# Side-chain substitutions in a nanobody designed against a bacterial nitroreductase

The target was a nitroreductase from Pseudomonadota, a member of a family of flavin enzymes that reduce nitro compounds. The site lay mainly on two helical stretches, with smaller contributions from loops. The binder was a 125-residue nanobody that approached it through three complementarity-determining regions (CDRs).

Target sequence: MNIVEAIEKRKSVRGFLDQEIPREVIDKILQISSRAPSGSNTQPWKVYVISGEFKRNFSDNFIQYRIDYPKDETPQYQYYPTKWREPYLGRRRATGWGLYGILGIQKGDREGAFKQQLKNYNFFGAPVGIFFTIDSDMEIGSWLDIGMFIQNVMLVSRNFGLETCPQAAWVYHHQKVRELLPIPENETLVCGMAIGYENKEEVANQFITGRESTSVFAKFFGYE

Starting nanobody sequence: QVQLVESGGGLVQAGGSLRLACIASGRKLIFYDVAWFRQAPGKEREFVAAIKDDGSKTYYGESVKGRFTISRDNAKNTVYLQMNRLKPEDTAVYFCAARPFSDRLYPGPSDYNFWGQGTQVTVSS

A model of the two together, with the target as the first chain:
Amino acid sequence: MNIVEAIEKRKSVRGFLDQEIPREVIDKILQISSRAPSGSNTQPWKVYVISGEFKRNFSDNFIQYRIDYPKDETPQYQYYPTKWREPYLGRRRATGWGLYGILGIQKGDREGAFKQQLKNYNFFGAPVGIFFTIDSDMEIGSWLDIGMFIQNVMLVSRNFGLETCPQAAWVYHHQKVRELLPIPENETLVCGMAIGYENKEEVANQFITGRESTSVFAKFFGYE
Amino acid sequence: QVQLVESGGGLVQAGGSLRLACIASGRKLIFYDVAWFRQAPGKEREFVAAIKDDGSKTYYGESVKGRFTISRDNAKNTVYLQMNRLKPEDTAVYFCAARPFSDRLYPGPSDYNFWGQGTQVTVSS
């Protein structure tokens, strides 16, 4: 797969086949992805991979926990802006209602919306789940570095016929994750990721987010 | 916790029909896959049928396929088992069971976390 195709056709896949992925494939993806640059080559990314019976039990326990305890934890970091304003508010609304519209989840359907959120915790049916962490004493530059690594994982996965979904939902339940998976207290849970083969019959996978043109986000100087 | 109560059992002649209901309380069944199991005296629990949380998929044990139909009404928080052309071999205590939804249906009783008390079905010859 050429790099332009890998980038342009990448989407967040929310329905997977249960076909297994060999450990060697995941290991290869992570190794290639570690070519991401980092400040002073600090390589600040840490990775936890779950699969098989461990993942099944992890997901079953997590979903039951969320059903019993619907309130969010206090997150380790502020993922979203504290005040939503344009153009970000409009883009957020378009994305949220775009996905829910495809899924038939109507405005005010709190149970339907909550059930869709719960699908994060079984990784949308994917056979492999991934958690990314960073040492809590790392600063903003290292957060940029782990973001580049995470994007590499998503792109490299496509070369192996795999698709992904990066997941913020775990951030709001980081203590529960740490209860079920031995992540040291000195690590911050950055996000999770589902990885598997796309189920093309899953209607959620037809949802494609738009992109602004370069005239909106780029300014050129010296081109006359 | 989700609590499950079965109803609709009883005595019926062979060839007859019964409809069992599994009524849930404490939690909404929209979050759960549900199955029916049965247990005859001196035997292990046998898988009867299962239904996905949204009703999109069903699965039946070979001994009941074509005769039994599982369905759900999430607005009433209830799962049904319609049992037609009943045989004496269908005599058992019928249990409904629930588990958090997943990407597949499981036929094993060890895969289910919540169980009703059961309802007796007796089919006379």

Residues are numbered sequentially along each chain, not by an antibody scheme. All structures and binding effects described here were computed, and none was measured experimentally. Each mutant was made from and compared with the reference, the best design up to that point, and only a substitution that improved on it was carried forward.

## 1. Mutant p.Phe31Tyr

Modeling suggested that, upon p.Phe31Tyr, the binder retained its affinity for the target. In CDR1, Phe31 lay against the target's Ile67, Phe114, Lys115 and Leu118, and tyrosine reached the same residues. This largely nonpolar patch appeared to accept the added hydroxyl without rewarding it.

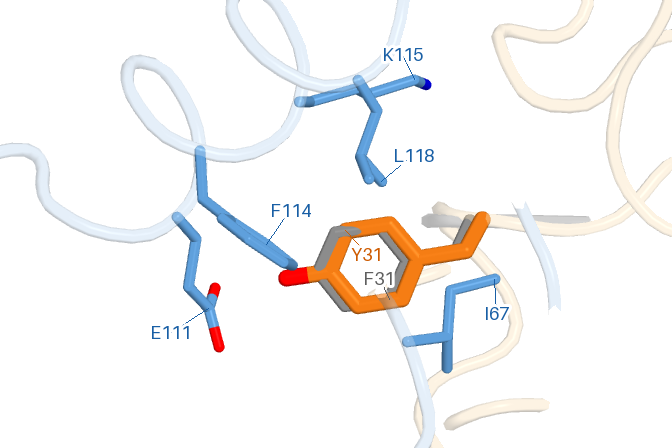
Close-up of p.Phe31Tyr, with the old side chain in gray, the new one in orange, and target Ile67, Glu111, Phe114, Lys115 and Leu118 in blue. In every panel, a dashed line is a polar contact in that particular model; the text goes by what most predictions agree on, which may be fewer bonds.

## 2. Mutant p.Phe31His

The predicted effect of p.Phe31His was to weaken binding. Histidine kept the contacts with target Ile67, Phe114 and Leu118 and formed a hydrogen bond to Glu111, but no longer rested on Lys115. Its smaller, more polar ring probably covered the patch less well than phenylalanine or tyrosine, and the new bond did not compensate.

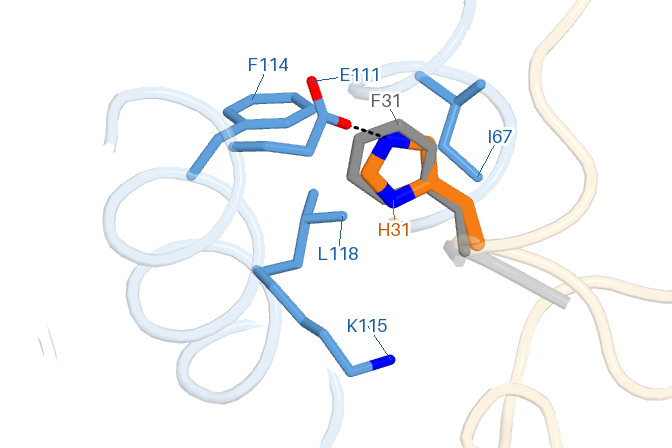
Close-up of p.Phe31His with target Ile67, Glu111, Phe114, Lys115 and Leu118.

## 3. Mutant p.Pro100Lys

For p.Pro100Lys, the prediction was far worse. Pro100 of CDR3 had sat against target Ile63 and Gln64, whereas the mutant could not be placed reliably on the target. Proline is compact and restricts the backbone, so a long, charged replacement may have spoiled the local fit or the shape of the loop.

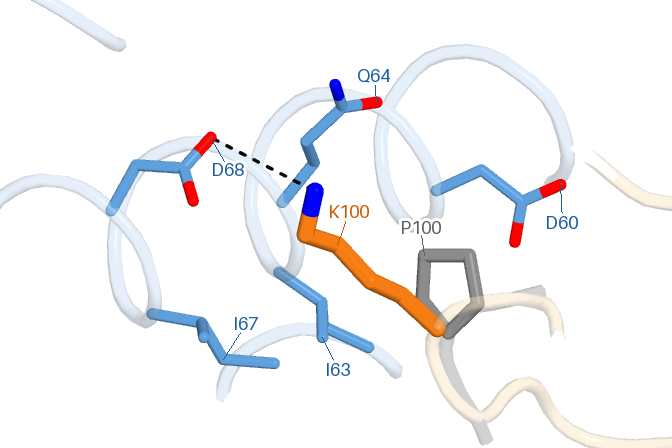
Close-up of p.Pro100Lys with target Asp60, Ile63, Gln64, Ile67 and Asp68.

## 4. Mutant p.Arg27Asn

With p.Arg27Asn, modeled affinity stayed about the same. Arg27 of CDR1 had leaned on target Ile67 and formed a salt bridge with Asp68, but asparagine only grazed them. The binder's Lys28 also stopped packing against target Glu111. These contacts apparently contributed little, as is common for charge pairs that water can compete with.

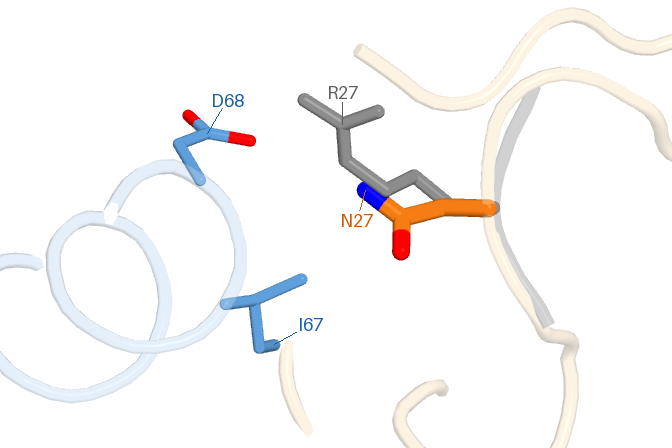
Close-up of p.Arg27Asn with target Ile67 and Asp68.

## 5. Mutant p.Lys28Ser

The substitution p.Lys28Ser left predicted binding essentially as it was. Lys28 of CDR1 had packed and paired its charge with target Glu111, which serine scarcely reached.

Other contacts shifted. The binder's Arg27 exchanged its salt bridge with target Asp68 for a hydrogen bond to the Ile67 backbone, and its Tyr32 lost contact with target Gln64 and Ile67. Meanwhile, binder Phe31 and Pro100 gained contacts with target Glu111 and Ile67, respectively, which may have offset the losses.

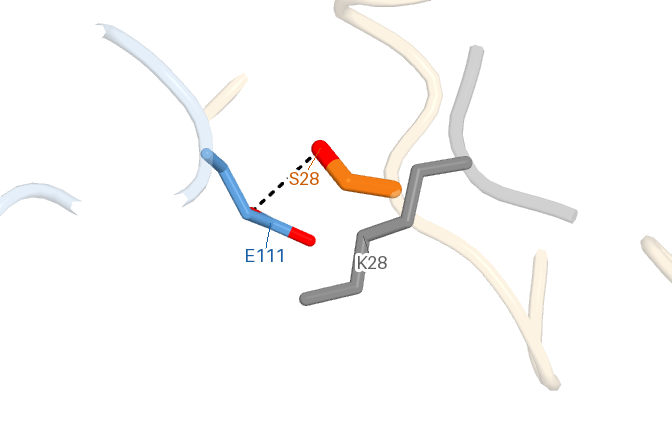
Close-up of p.Lys28Ser with target Glu111.

## 6. Mutant p.Ile30Leu

For p.Ile30Leu, the computed verdict was no real difference. Both isomers at this CDR1 position rested on target Glu111 and kept a backbone hydrogen bond to Lys115. Moving the branch point of the side chain evidently altered little.

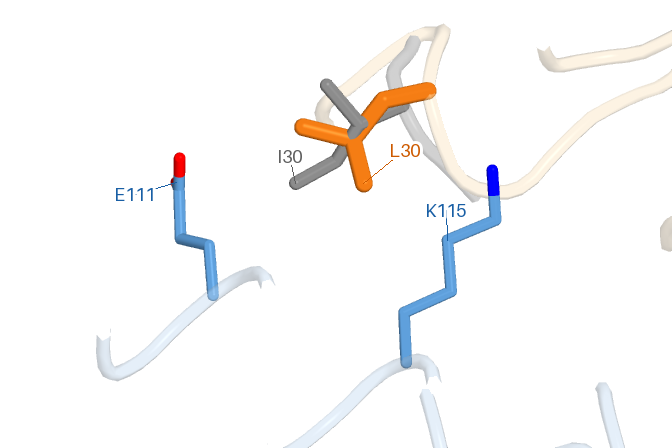
Close-up of p.Ile30Leu with target Glu111 and Lys115.

## 7. Mutant p.Asp53Glu

Modeling indicated that the binder held its affinity after p.Asp53Glu. Glutamate preserved the packing and salt bridge between this CDR2 position and target Lys115, whose flexible side chain could presumably accommodate either acid. The binder lost the backbone hydrogen bond from Ile30 to target Lys115 and the contact of Phe101 with target Ile63, without evident net cost.

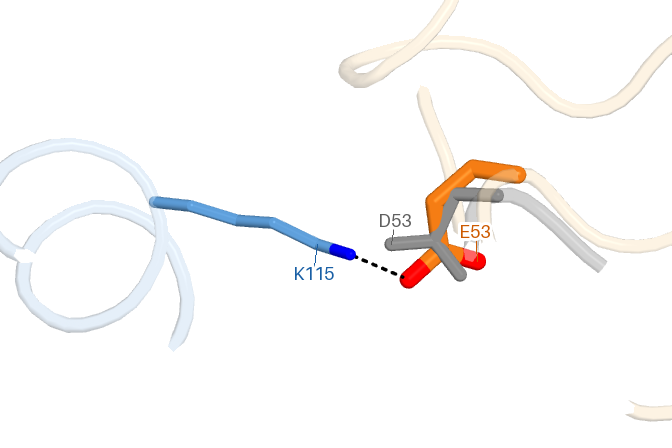
Close-up of p.Asp53Glu with target Lys115.

## 8. Mutant p.Tyr106Glu

The computed effect of p.Tyr106Glu was weaker binding. Tyr106 of CDR3 had lain against target Arg56, while glutamate found no lasting partner despite its complementary charge.

Binder Asp103 gained a salt bridge to target Lys55, and binder Arg104 gained one to target Glu53 and a hydrogen bond to Asn57. However, the bonds from binder Tyr32 to target Gln64 and from binder Arg99 to target Asp60 disappeared. The ring's contact with the arginine may therefore have helped hold the wider interface in register.

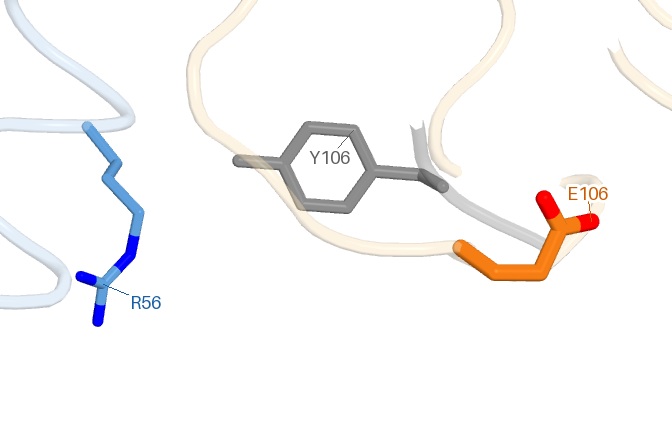
Close-up of p.Tyr106Glu with target Arg56.

## 9. Mutant p.Tyr32Leu

The prediction for p.Tyr32Leu was much worse. Tyr32 of CDR1 had hydrogen-bonded to target Gln64 and covered Ile67, and with leucine no dependable binding arrangement emerged. Leucine lacks both the hydroxyl and the flat ring. Because p.Lys28Ser had lost the same contacts harmlessly, the tyrosine may also have supported the binder's own loops.

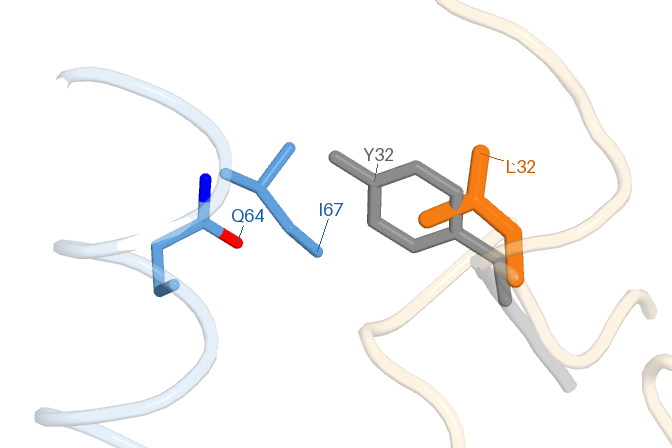
Close-up of p.Tyr32Leu with target Gln64 and Ile67.

## 10. Mutant p.Arg27Val

Upon p.Arg27Val, the binder was predicted to keep its affinity. Valine made no persistent contact with the target, giving up the arginine's interactions with Ile67 and Asp68. With both a polar and a nonpolar replacement tolerated, binder position 27 appeared to bear little of the load.

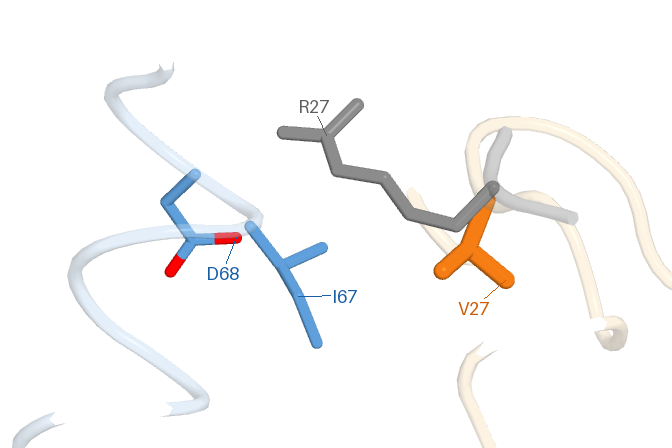
Close-up of p.Arg27Val with target Ile67 and Asp68.

## 11. Mutant p.Ile30Phe

The predicted effect of p.Ile30Phe was to strengthen binding. Phenylalanine kept the contact with target Glu111 and the backbone hydrogen bond to Lys115, and additionally packed against Gly112 and Lys115. The binder's Arg27 moved off target Ile67.

Glycine leaves a helix surface open, and lysine offers a nonpolar stem, so the broad ring probably covered surface that isoleucine and leucine had missed. This mutant became the reference.

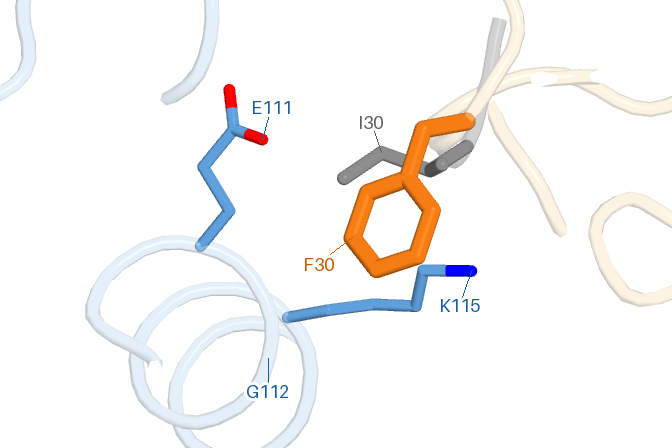
Close-up of p.Ile30Phe with target Glu111, Gly112 and Lys115.

## 12. Mutant p.Pro100Met

For p.Pro100Met, the computed outcome was far worse than the new reference. The proline's fit against target Ile63 and Gln64 gave way to a complex that could not be modeled with confidence. Since uncharged methionine fared as poorly as lysine, charge alone was an unlikely explanation, and proline's compactness or rigidity a more plausible one.

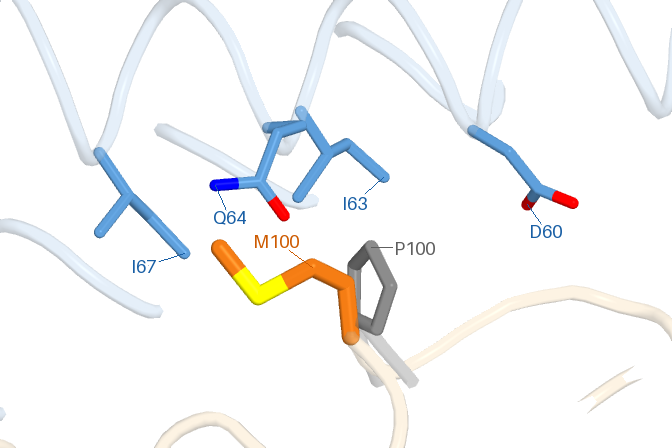
Close-up of p.Pro100Met with target Asp60, Ile63, Gln64 and Ile67.

## 13. Mutant p.Arg99Tyr

Modeling suggested that, upon p.Arg99Tyr, the binder lost much of its affinity. Arg99 of CDR3 had formed a salt bridge with target Asp60, although it lay near the like charge of target Arg56. Tyrosine packed against Asp60 and hydrogen-bonded to it, while the binder's Asp111 lost its salt bridge to Arg56. A neutral donor seemed a poor substitute for a positive charge here, even with the nearby repulsion removed.

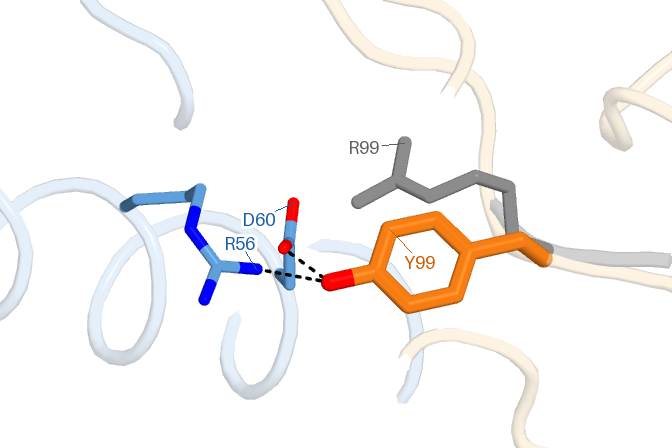
Close-up of p.Arg99Tyr with target Arg56 and Asp60.

## 14. Mutant p.Asp111Tyr

The substitution p.Asp111Tyr strengthened predicted binding. Asp111 of CDR3 had formed a salt bridge with target Arg56, and tyrosine packed against that residue instead. An aromatic face can engage arginine through cation–π attraction and is less costly to strip of water than a carboxylate. This reading agreed with the preference for tyrosine over glutamate at binder position 106. The mutant became the reference, carrying p.Ile30Phe with it.

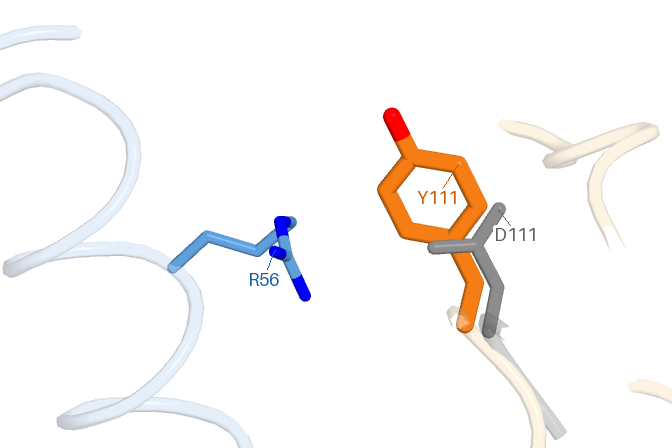
Close-up of p.Asp111Tyr with target Arg56.

## 15. Mutant p.Asp103Ser

For p.Asp103Ser, the prediction was little or no difference. In the reference, Asp103 of CDR3 hydrogen-bonded to target Asn122 and rested on Gly125, whereas serine only brushed them. Those interactions were probably worth little more than the contacts with water that could replace them.

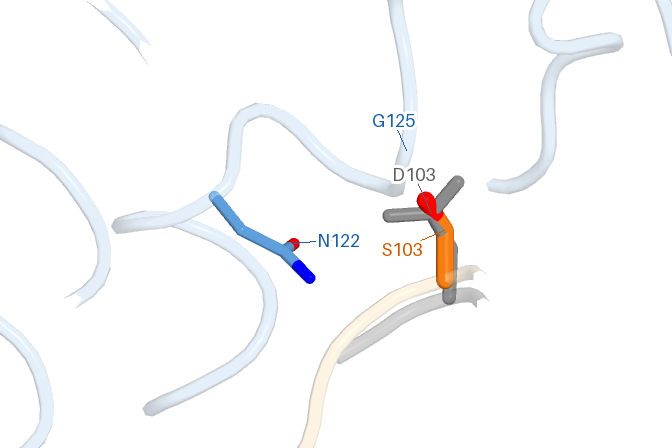
Close-up of p.Asp103Ser with target Asn122 and Gly125.

## 16. Mutant p.Arg104Tyr

Upon p.Arg104Tyr, the binder lost affinity in the model. Arg104 of CDR3 had packed against Asp18, in a target loop, and formed a salt bridge with it. Tyrosine hardly reached that residue. As at binder position 99, the target aspartate appeared to prefer a long, positively charged partner.

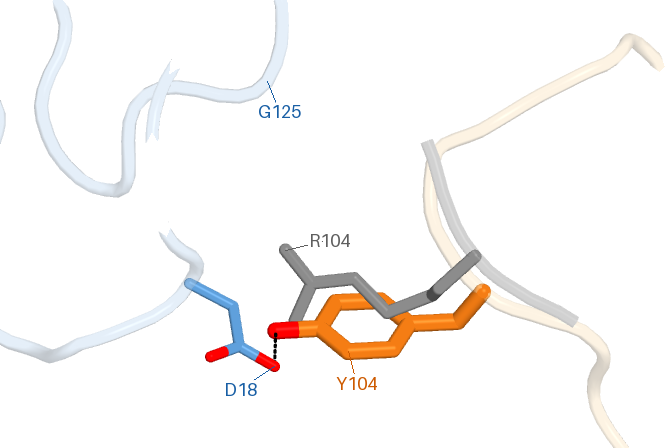
Close-up of p.Arg104Tyr with target Asp18 and Gly125.

## The resulting design and the preferences of the site

The best design overall was p.Ile30Phe/p.Asp111Tyr, which was predicted to bind far better than the starting nanobody, with a confidently modeled interface. Its Phe30 still lay against target Glu111 and Lys115, although the Gly112 contact was no longer evident.

Final nanobody sequence: QVQLVESGGGLVQAGGSLRLACIASGRKLFFYDVAWFRQAPGKEREFVAAIKDDGSKTYYGESVKGRFTISRDNAKNTVYLQMNRLKPEDTAVYFCAARPFSDRLYPGPSYYNFWGQGTQVTVSS

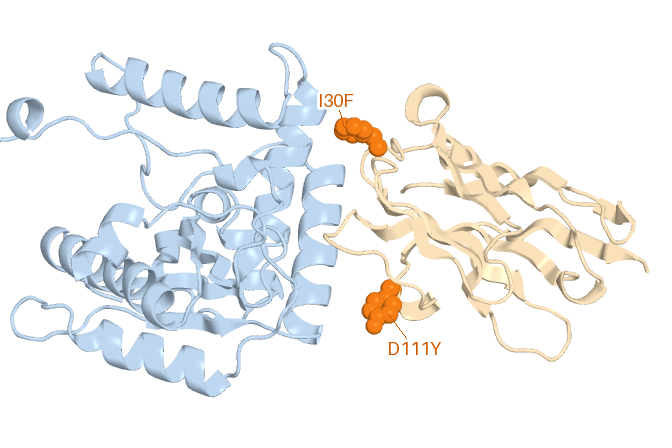
The whole final complex, with the target in pale blue, the binder in pale orange, and the side chains introduced by p.Ile30Phe/p.Asp111Tyr as orange spheres.

The predictions favored aromatic coverage of the target's helices. In CDR1, this meant phenylalanine at position 30 against target Glu111 and Lys115, phenylalanine or tyrosine at 31 on the patch around target Leu118, and tyrosine at 32 beside target Gln64 and Ile67. In CDR3, they favored proline at 100 against target Ile63 and Gln64, tyrosines at 106 and 111 against target Arg56, and arginines at 99 and 104 opposite target Asp60 and Asp18. Binder Phe101 and Phe114 also contacted the site but were never varied.

Binder positions 27, 28 and 103 tolerated smaller side chains, and 53 accepted either acid. The predictions argued against long, flexible replacements for the binder's Pro100, histidine at 31, leucine at 32, tyrosine in place of Arg99 or Arg104, and reliance on acidic residues to engage the target's Arg56.